User: A lone tryptophan sits in the β-sheet of my target, an archaeal GCN5-related N-acetyltransferase, possibly a single domain of it. How does my 63-residue minibinder meet that surface?

Target: MTLLKAERKDAAEISAMSCRMMHETYDGLLPGGAEETEYYCGRFATREAYEAMFDDHYVFWYIRDGDETVGFCAARVEGTMFQINKM

Starting binder: NLLHINIIYAPGRIEDAIDDVVDQILDFLEAEFGRTFTEEQREEVKRKVRAQGDIITITTPVN

Predicted complex (target, then binder):
Amino acid sequence: MTLLKAERKDAAEISAMSCRMMHETYDGLLPGGAEETEYYCGRFATREAYEAMFDDHYVFWYIRDGDETVGFCAARVEGTMFQINKM
Amino acid sequence: NLLHINIIYAPGRIEDAIDDVVDQILDFLEAEFGRTFTEEQREEVKRKVRAQGDIITITTPVN
Repeated sequence: MTLLKAERKDAAEISAMSCRMMHETYDGLLPGGAEETEYYCGRFATREAYEAMFDDHYVFWYIRDGDETVGFCAARVEGTMFQINKM
Repeated sequence: NLLHINIIYAPGRIEDAIDDVVDQILDFLEAEFGRTFTEEQREEVKRKVRAQGDIITITTPVN
């Protein structure tokens, strides 16, 4: 696996990928199915949400398996907040 | 200061490589920000990533 650095202009593609992968993961697990997954995507995985993370000093990468993008990741090393997020 | 990491991936595609992905992220952060992550910190990050699935916020001491 290789990491390919992403840029702020990629936020719409990142949002689309994030929502697709959340649906693949959670539609069969959540009590509300795909509708429940879409509720979370439409609030926490929007283009605007990822743009805000870029503006908050997150670095993003696509996760590549050869020529295929299989996910993405983001990291930040600043701030003092402890956060635990579970979908 | 806290380290925040988020990883979103297709189910079944990266689980065998997740530790390598985490190490690459941490190596970048060491190189870019001049930080050092101990082996204990690296293992704690990997453990949390393996336990949490898609989205992980990792707490680690940094300056």

Reply: Every structure and binding effect here is a prediction, with no binder made or measured. The binder's first strand pairs with the target's sheet, its His4, Asn6 and Ile8 forming backbone hydrogen bonds to target Arg76, Ala74 and Phe72. The following loop reaches target Val70, and the first helix lies across that tryptophan, Trp61. This design is the reference until a variant outranks it.

User: If p.Asn6Trp were adopted, would it be worth keeping?

Reply: Not especially; predicted binding barely changes. Tryptophan keeps this strand position's backbone bond to target Ala74 and adds packing against target Met53, Asn85 and Met87. The extra contact brings no evident benefit, so Asn6 stays.

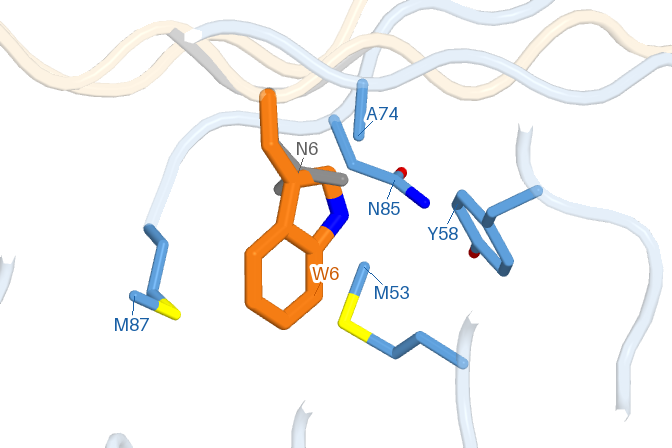
The p.Asn6Trp substitution, with the old side chain gray, the new one orange, and target Met53, Tyr58, Ala74, Asn85 and Met87 blue. Dashes in these pictures mark polar contacts in a single prediction; the description keeps to bonds found in a majority of the models.

User: Does p.Asn1Gly with p.Leu3Arg weaken or strengthen binding?

Reply: It weakens predicted binding. At the start of the binder's strand, glycine loses a faint contact with target Gly79 and Thr80, while arginine, like leucine, only grazes target Arg76. A floppier terminus or neighboring positive charges could be responsible, but the two effects cannot be separated.

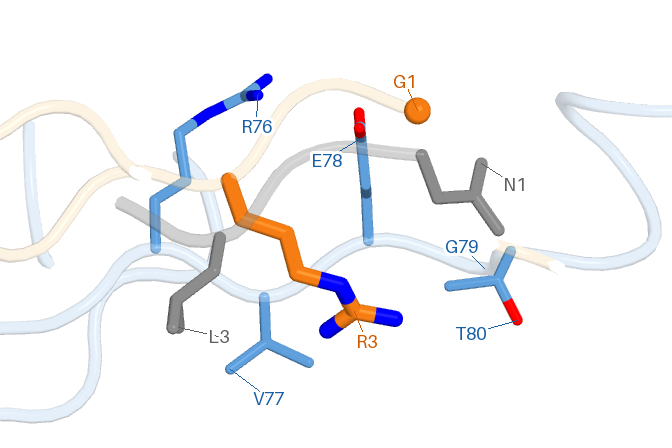
Substitutions p.Asn1Gly and p.Leu3Arg with target Arg76 through Thr80.

User: What does p.Ile14Glu do to binding?

Reply: It is predicted to weaken it. In the binder's loop, Ile14 rests against target Met1, Ile63 and Val70, whereas glutamate finds no lasting partner. Binder Arg13 also loses its salt bridge to target Glu68. A charge probably suits this greasy patch poorly.

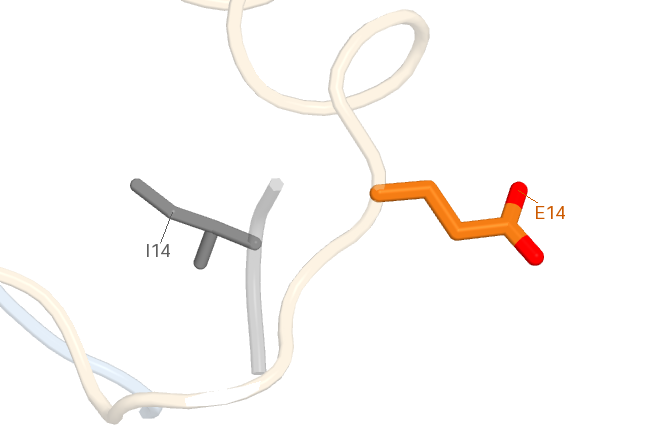
The p.Ile14Glu substitution, with the old binder laid onto the new pose.

User: Would p.Leu2Lys hurt how this binder sticks?

Reply: No, no real effect is expected. This strand position trades packing on target Met81 for backbone hydrogen bonds with target Glu78 and Gln83. Those bonds need no particular side chain, and the reference stays as it is.

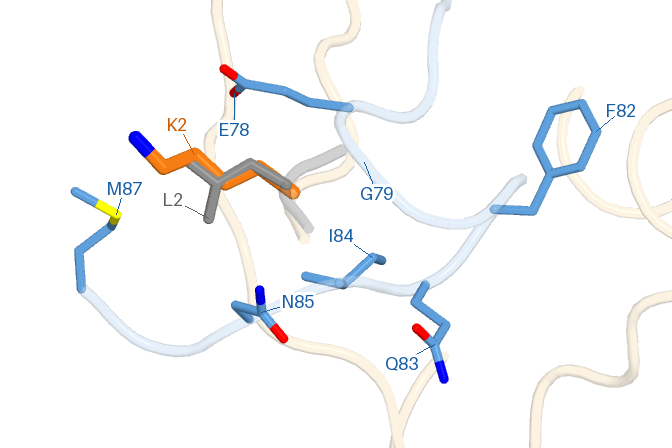
The p.Leu2Lys substitution with target Glu78, Gly79, Phe82 and Gln83.

User: Could p.Leu2Arg with p.Ile5Lys boost affinity?

Reply: No, predicted binding falls sharply. In the reference, binder Leu2 meets target Met81 and binder Ile5 brushes target Ala74 and Ala75. The variant cannot be placed reliably, so its contacts are unknown. Since position 2 tolerates lysine, the mid-strand charge at position 5 is the likelier cause, though unproven.

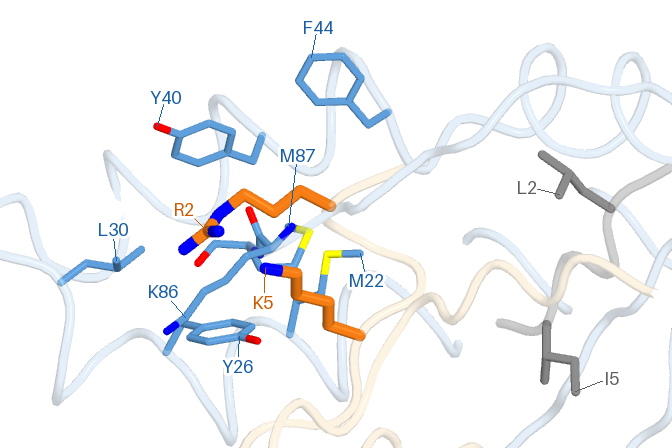
Substitutions p.Leu2Arg and p.Ile5Lys laid onto the earlier design's pose, with target Met22, Tyr26, Phe44 and Met87.

User: Estimate whether p.Gln52Arg improves, impairs or maintains binding.

Reply: It likely maintains it, according to the predictions. Neither side chain holds on to the target from this spot in the binder's second helix, which may explain the indifference.

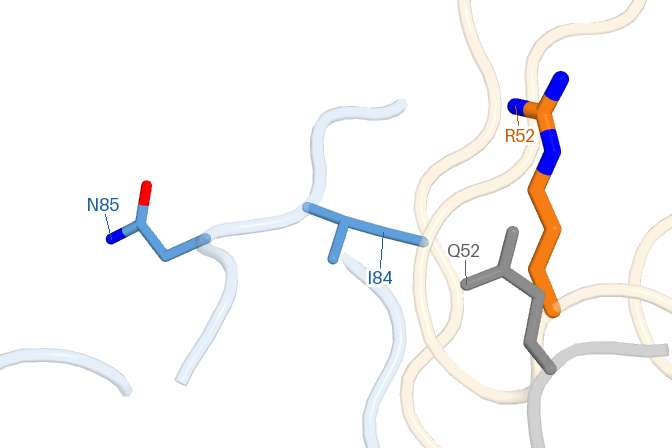
The p.Gln52Arg substitution with target Ile84 and Asn85.

User: Would p.Thr57Leu be worth keeping for binding purposes?

Reply: No, computed binding declines. In the binder's second strand, threonine skims target Ile84, and leucine skims target Asn85 and Lys86. Such light contacts do not explain the loss.

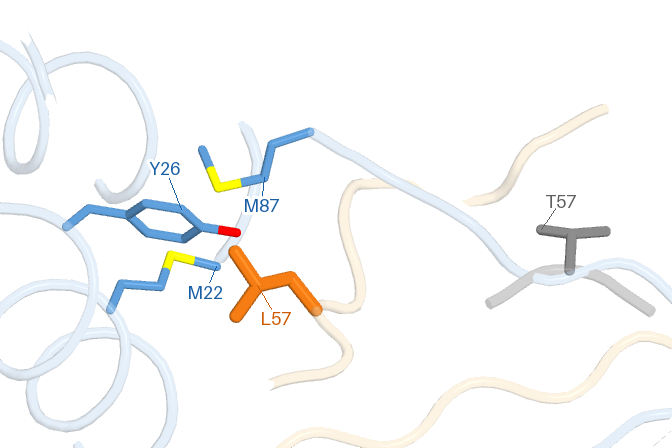
The p.Thr57Leu substitution, with the old binder laid onto the new pose, and target Met22, Tyr26 and Met87.

User: Does p.Ile14Val with p.Arg35Val weaken or strengthen binding?

Reply: It greatly strengthens predicted binding, and this variant becomes the reference. Both positions lie in binder loops. Val14 keeps contact with target Val70 but gives up target Met1 and Ile63, while Val35 settles against target Val77, which arginine hardly reached. Compact nonpolar side chains plausibly suit both target valines, although neither substitution can take the credit alone.

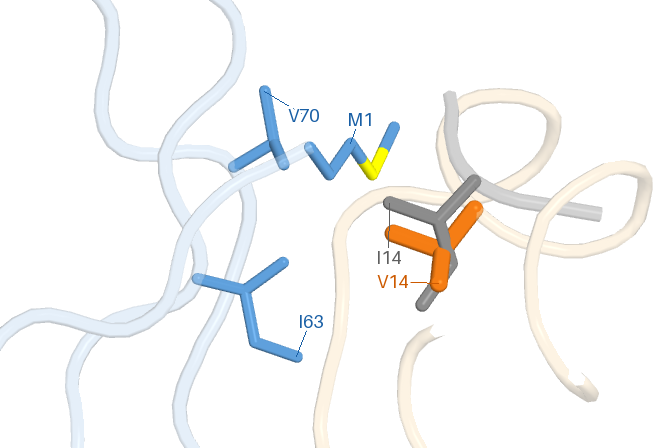
The p.Ile14Val substitution with target Met1, Ile63 and Val70.

User: What does p.Gln24Met do to binding?

Reply: Nothing notable; modelled binding holds steady. From the binder's first helix, glutamine hydrogen-bonds to the backbone of target Met1 and touches target Leu3. Methionine instead lies along target Met1, Thr2 and Leu3, apparently an even exchange, so Gln24 stays.

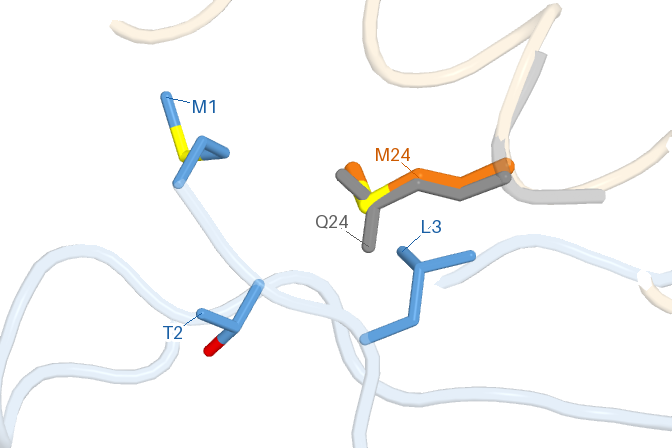
The p.Gln24Met substitution with target Met1, Thr2 and Leu3.

User: Would p.His4Arg hurt the binder's hold on the target?

Reply: Yes, it is predicted to hurt badly. Binder His4 nestles among target Tyr58, Arg76 and Glu78, hydrogen-bonding to the last. Arginine keeps the strand pairing and forms a salt bridge with Glu78, but stops packing against Arg76. A compact ring may fit beside that target arginine better than another long, positive chain.

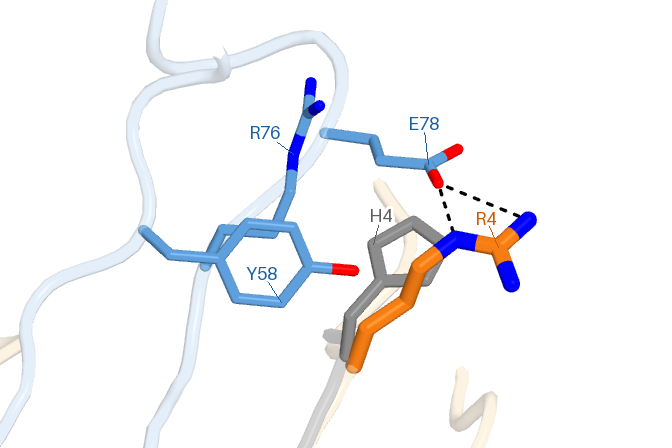
The p.His4Arg substitution with target Tyr58, Arg76 and Glu78.

User: Could p.Phe28Gly boost affinity?

Reply: Yes, predicted binding improves, making this the reference. In the binder's first helix, Phe28 leans on target Leu3 and Trp61, while glycine scarcely meets Trp61. Binder Ile25 loses that tryptophan too, but binder Glu32 gains a salt bridge to target Lys5 and binder Leu29 reaches target Arg76. Glycine usually destabilizes helices, yet removing the ring may let this one seat differently.

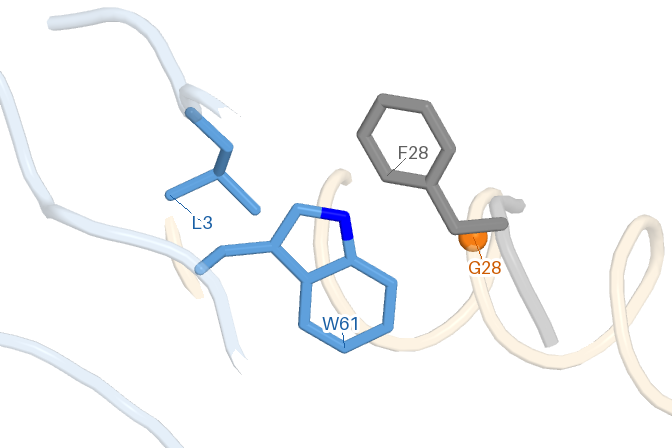
The p.Phe28Gly substitution with target Leu3 and Trp61.

User: Estimate whether p.Asn6Tyr with p.Ala17Asp improves, impairs or maintains binding.

Reply: The pair is expected to maintain it. On the binder's strand, Tyr6 keeps the backbone bond and adds contact with target Met53 and Tyr58. In its loop, Asp17 touches target Met1 as alanine does. Again an aromatic residue at position 6 comes with no net gain, and neither substitution is kept.

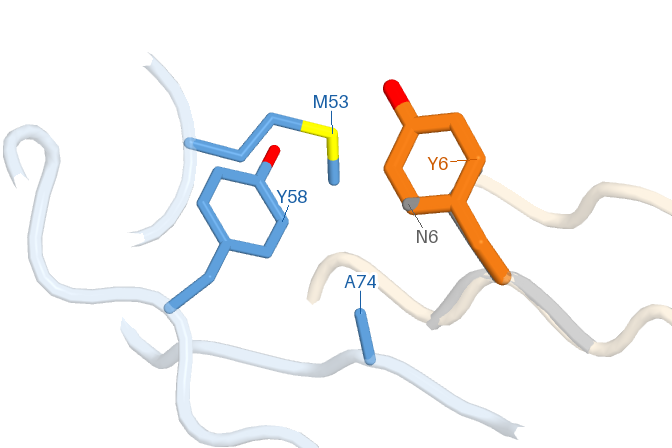
The p.Asn6Tyr substitution with target Met53, Tyr58 and Ala74.

User: If p.Ile8Phe were adopted, would it be worth keeping?

Reply: No, predicted binding declines steeply. Binder Ile8 fits against both target Met21, in a helix, and target Phe72, in the sheet. Phenylalanine retains Phe72 and the backbone bond but loses Met21, suggesting that a rigid ring is a poor shape for this space.

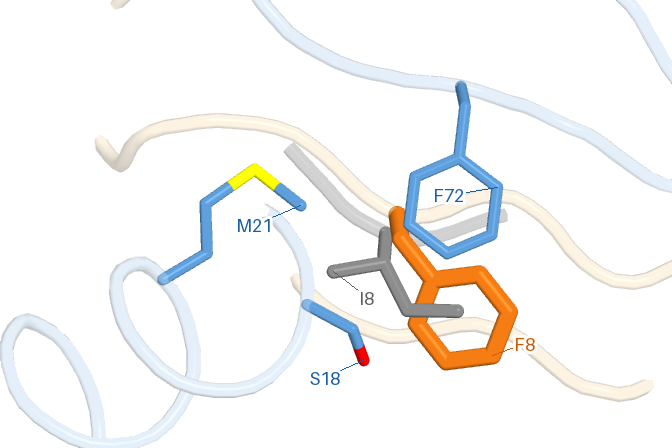
The p.Ile8Phe substitution with target Ser18, Met21 and Phe72.

User: Does p.Phe33Val weaken or strengthen binding?

Reply: Neither; computed binding is steady. At the end of the binder's first helix, Phe33 covers target Val59, Arg76 and Val77, while valine makes no persistent contact. The contacts do not explain why this costs so little. The reference keeps Phe33.

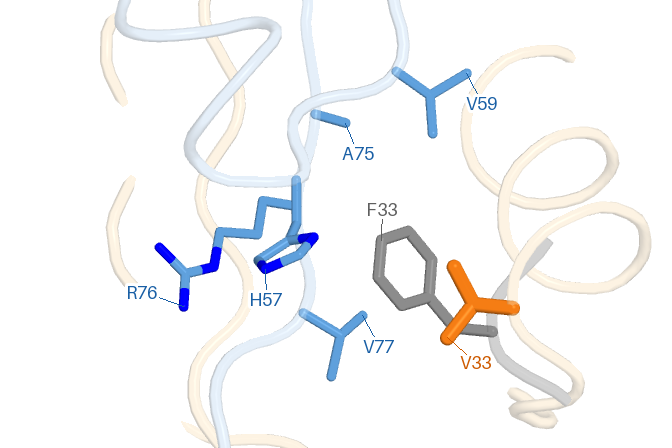
The p.Phe33Val substitution with target Val59, Arg76 and Val77.

User: What does p.Leu3Ala do to binding?

Reply: It strengthens predicted binding and joins the reference. Both side chains only graze target Arg76 and Val77, but contacts shift elsewhere. Binder His4 gains packing on target Glu78 while losing target Tyr58, binder Ile5 meets target Ala75, and binder Glu32 meets target Trp61. The smaller residue may let the strand settle more comfortably.

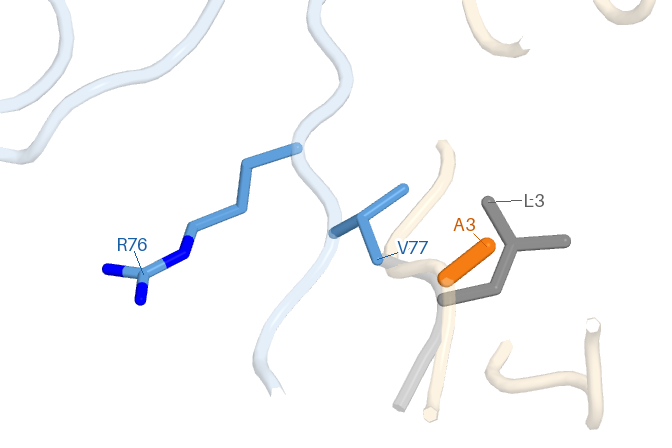
The p.Leu3Ala substitution with target Arg76 and Val77.

User: Would p.Ile8Met with p.Asp54Pro hurt binding?

Reply: No, the predictions show no real effect, and the reference stands. On the binder's strand, Met8 keeps target Met21 and Phe72 and adds target Ser18 and Met22, perhaps because it can bend where phenylalanine cannot. In a binder loop, Pro54 still touches target Thr25 but lacks aspartate's hydrogen bond.

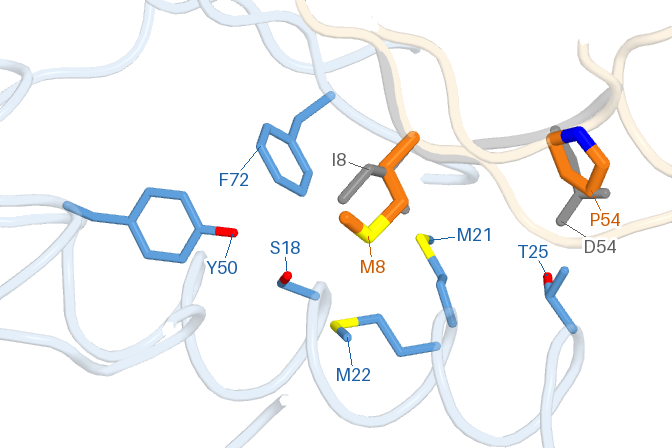
Substitutions p.Ile8Met and p.Asp54Pro with target Ser18, Met21, Met22, Thr25 and Phe72.

User: Could p.Arg13Lys with p.Ile55Arg boost affinity?

Reply: No, the pair is predicted to reduce it. Binder Arg13 bridges from its loop to target Asp65 and Glu68, whereas lysine bridges only to Glu68. On the binder's second strand, Arg55 keeps target Met22 and Tyr26, loses target Thr25 and hydrogen-bonds to target Ser18. The missing salt bridge, the charge beside nonpolar residues, or both could be responsible.

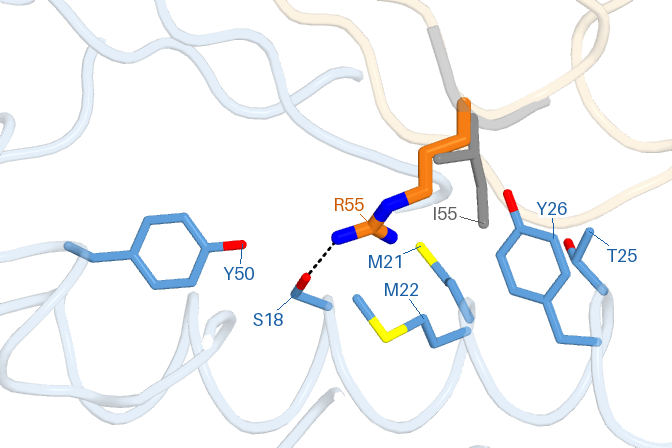
The p.Ile55Arg substitution with target Ser18, Met22, Thr25 and Tyr26.

User: Estimate whether p.Asn1Gln with p.Glu32Ala improves, impairs or maintains binding.

Reply: Modelled binding is maintained, and neither is carried forward. The binder's first residue still touches target Val77. In the binder's helix, Ala32 gives up the salt bridge to target Lys5 and the packing on target Trp61, so those contacts appear dispensable, at least in this pairing.

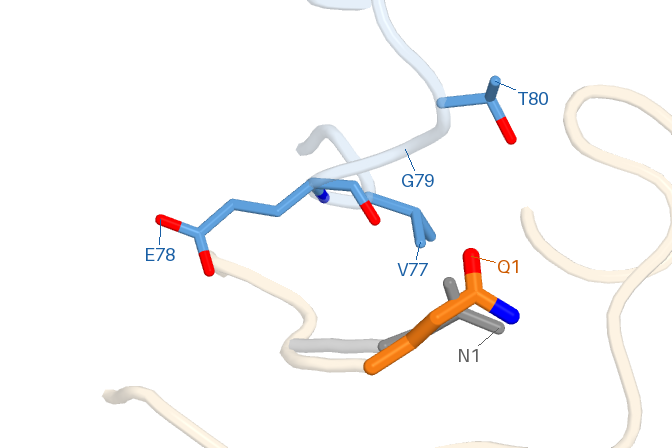
The p.Asn1Gln substitution with target Val77 through Thr80.

User: Would p.Pro11Ser be worth adopting?

Reply: No, predicted binding declines. Binder Pro11 rests on target Glu24, which serine hardly reaches. Binder Val14 also loses target Val70, and binder Asp54 loses target Thr25. Proline's rigidity may hold the loop in a shape that supports those contacts.

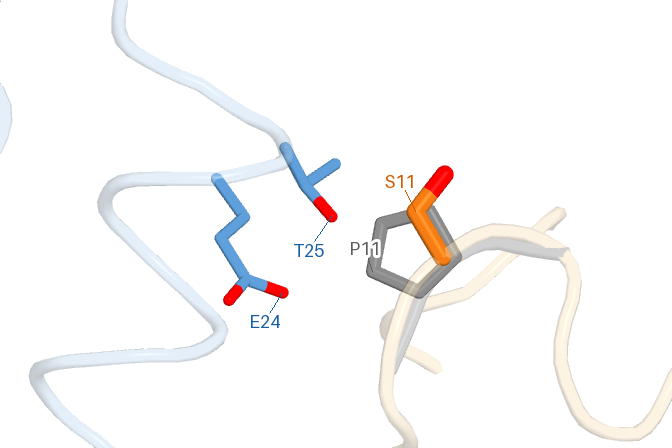
The p.Pro11Ser substitution with target Glu24 and Thr25.

User: Which design ranks highest overall?

Reply: The one carrying p.Leu3Ala, p.Ile14Val, p.Phe28Gly and p.Arg35Val. Its predicted binding is far better than the starting binder's, and its interface is modelled with confidence.

Its sequence: NLAHINIIYAPGRVEDAIDDVVDQILDGLEAEFGVTFTEEQREEVKRKVRAQGDIITITTPVN

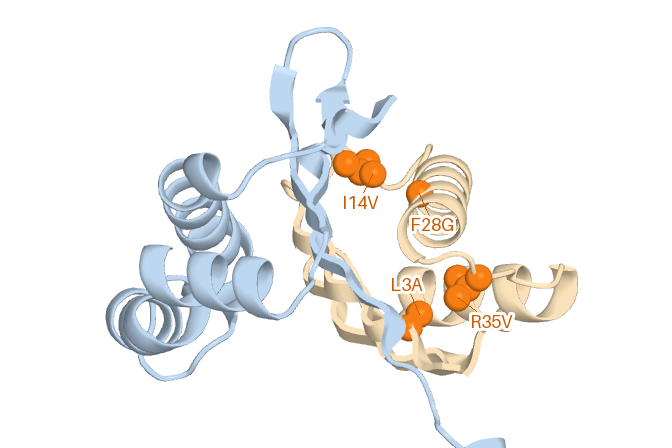
The whole final complex, with the target pale blue, the binder pale orange and side chains that differ from the start as orange spheres.

User: What does this target want from a binder?

Reply: The predictions favor a strand paired along target Val70 to Glu78, with a helix lying over the neighboring sheet. On that binder strand, they favor small alanine at position 3, histidine at 4, probably a nonpolar residue at 5, and isoleucine or perhaps methionine at 8 to reach target Met21. In the binder's loops, they favor proline at 11 and the valine pair at 14 and 35, against target Val70 and Val77. Binder Arg13, facing two target acids, and binder Ile55, facing the target's helix, are best kept together. Near target Trp61, glycine outranks phenylalanine at binder position 28.

They disfavor arginine at binder position 4, phenylalanine at 8, serine at 11, glutamate at 14 and leucine at 57, and cast suspicion on positive charges at 3 and 5. Binder positions 2, 6, 24, 33 and 52 tolerate substitution. Overall, predicted binding seems to reward side chains that fit closely around the paired strand more than it rewards added bulk.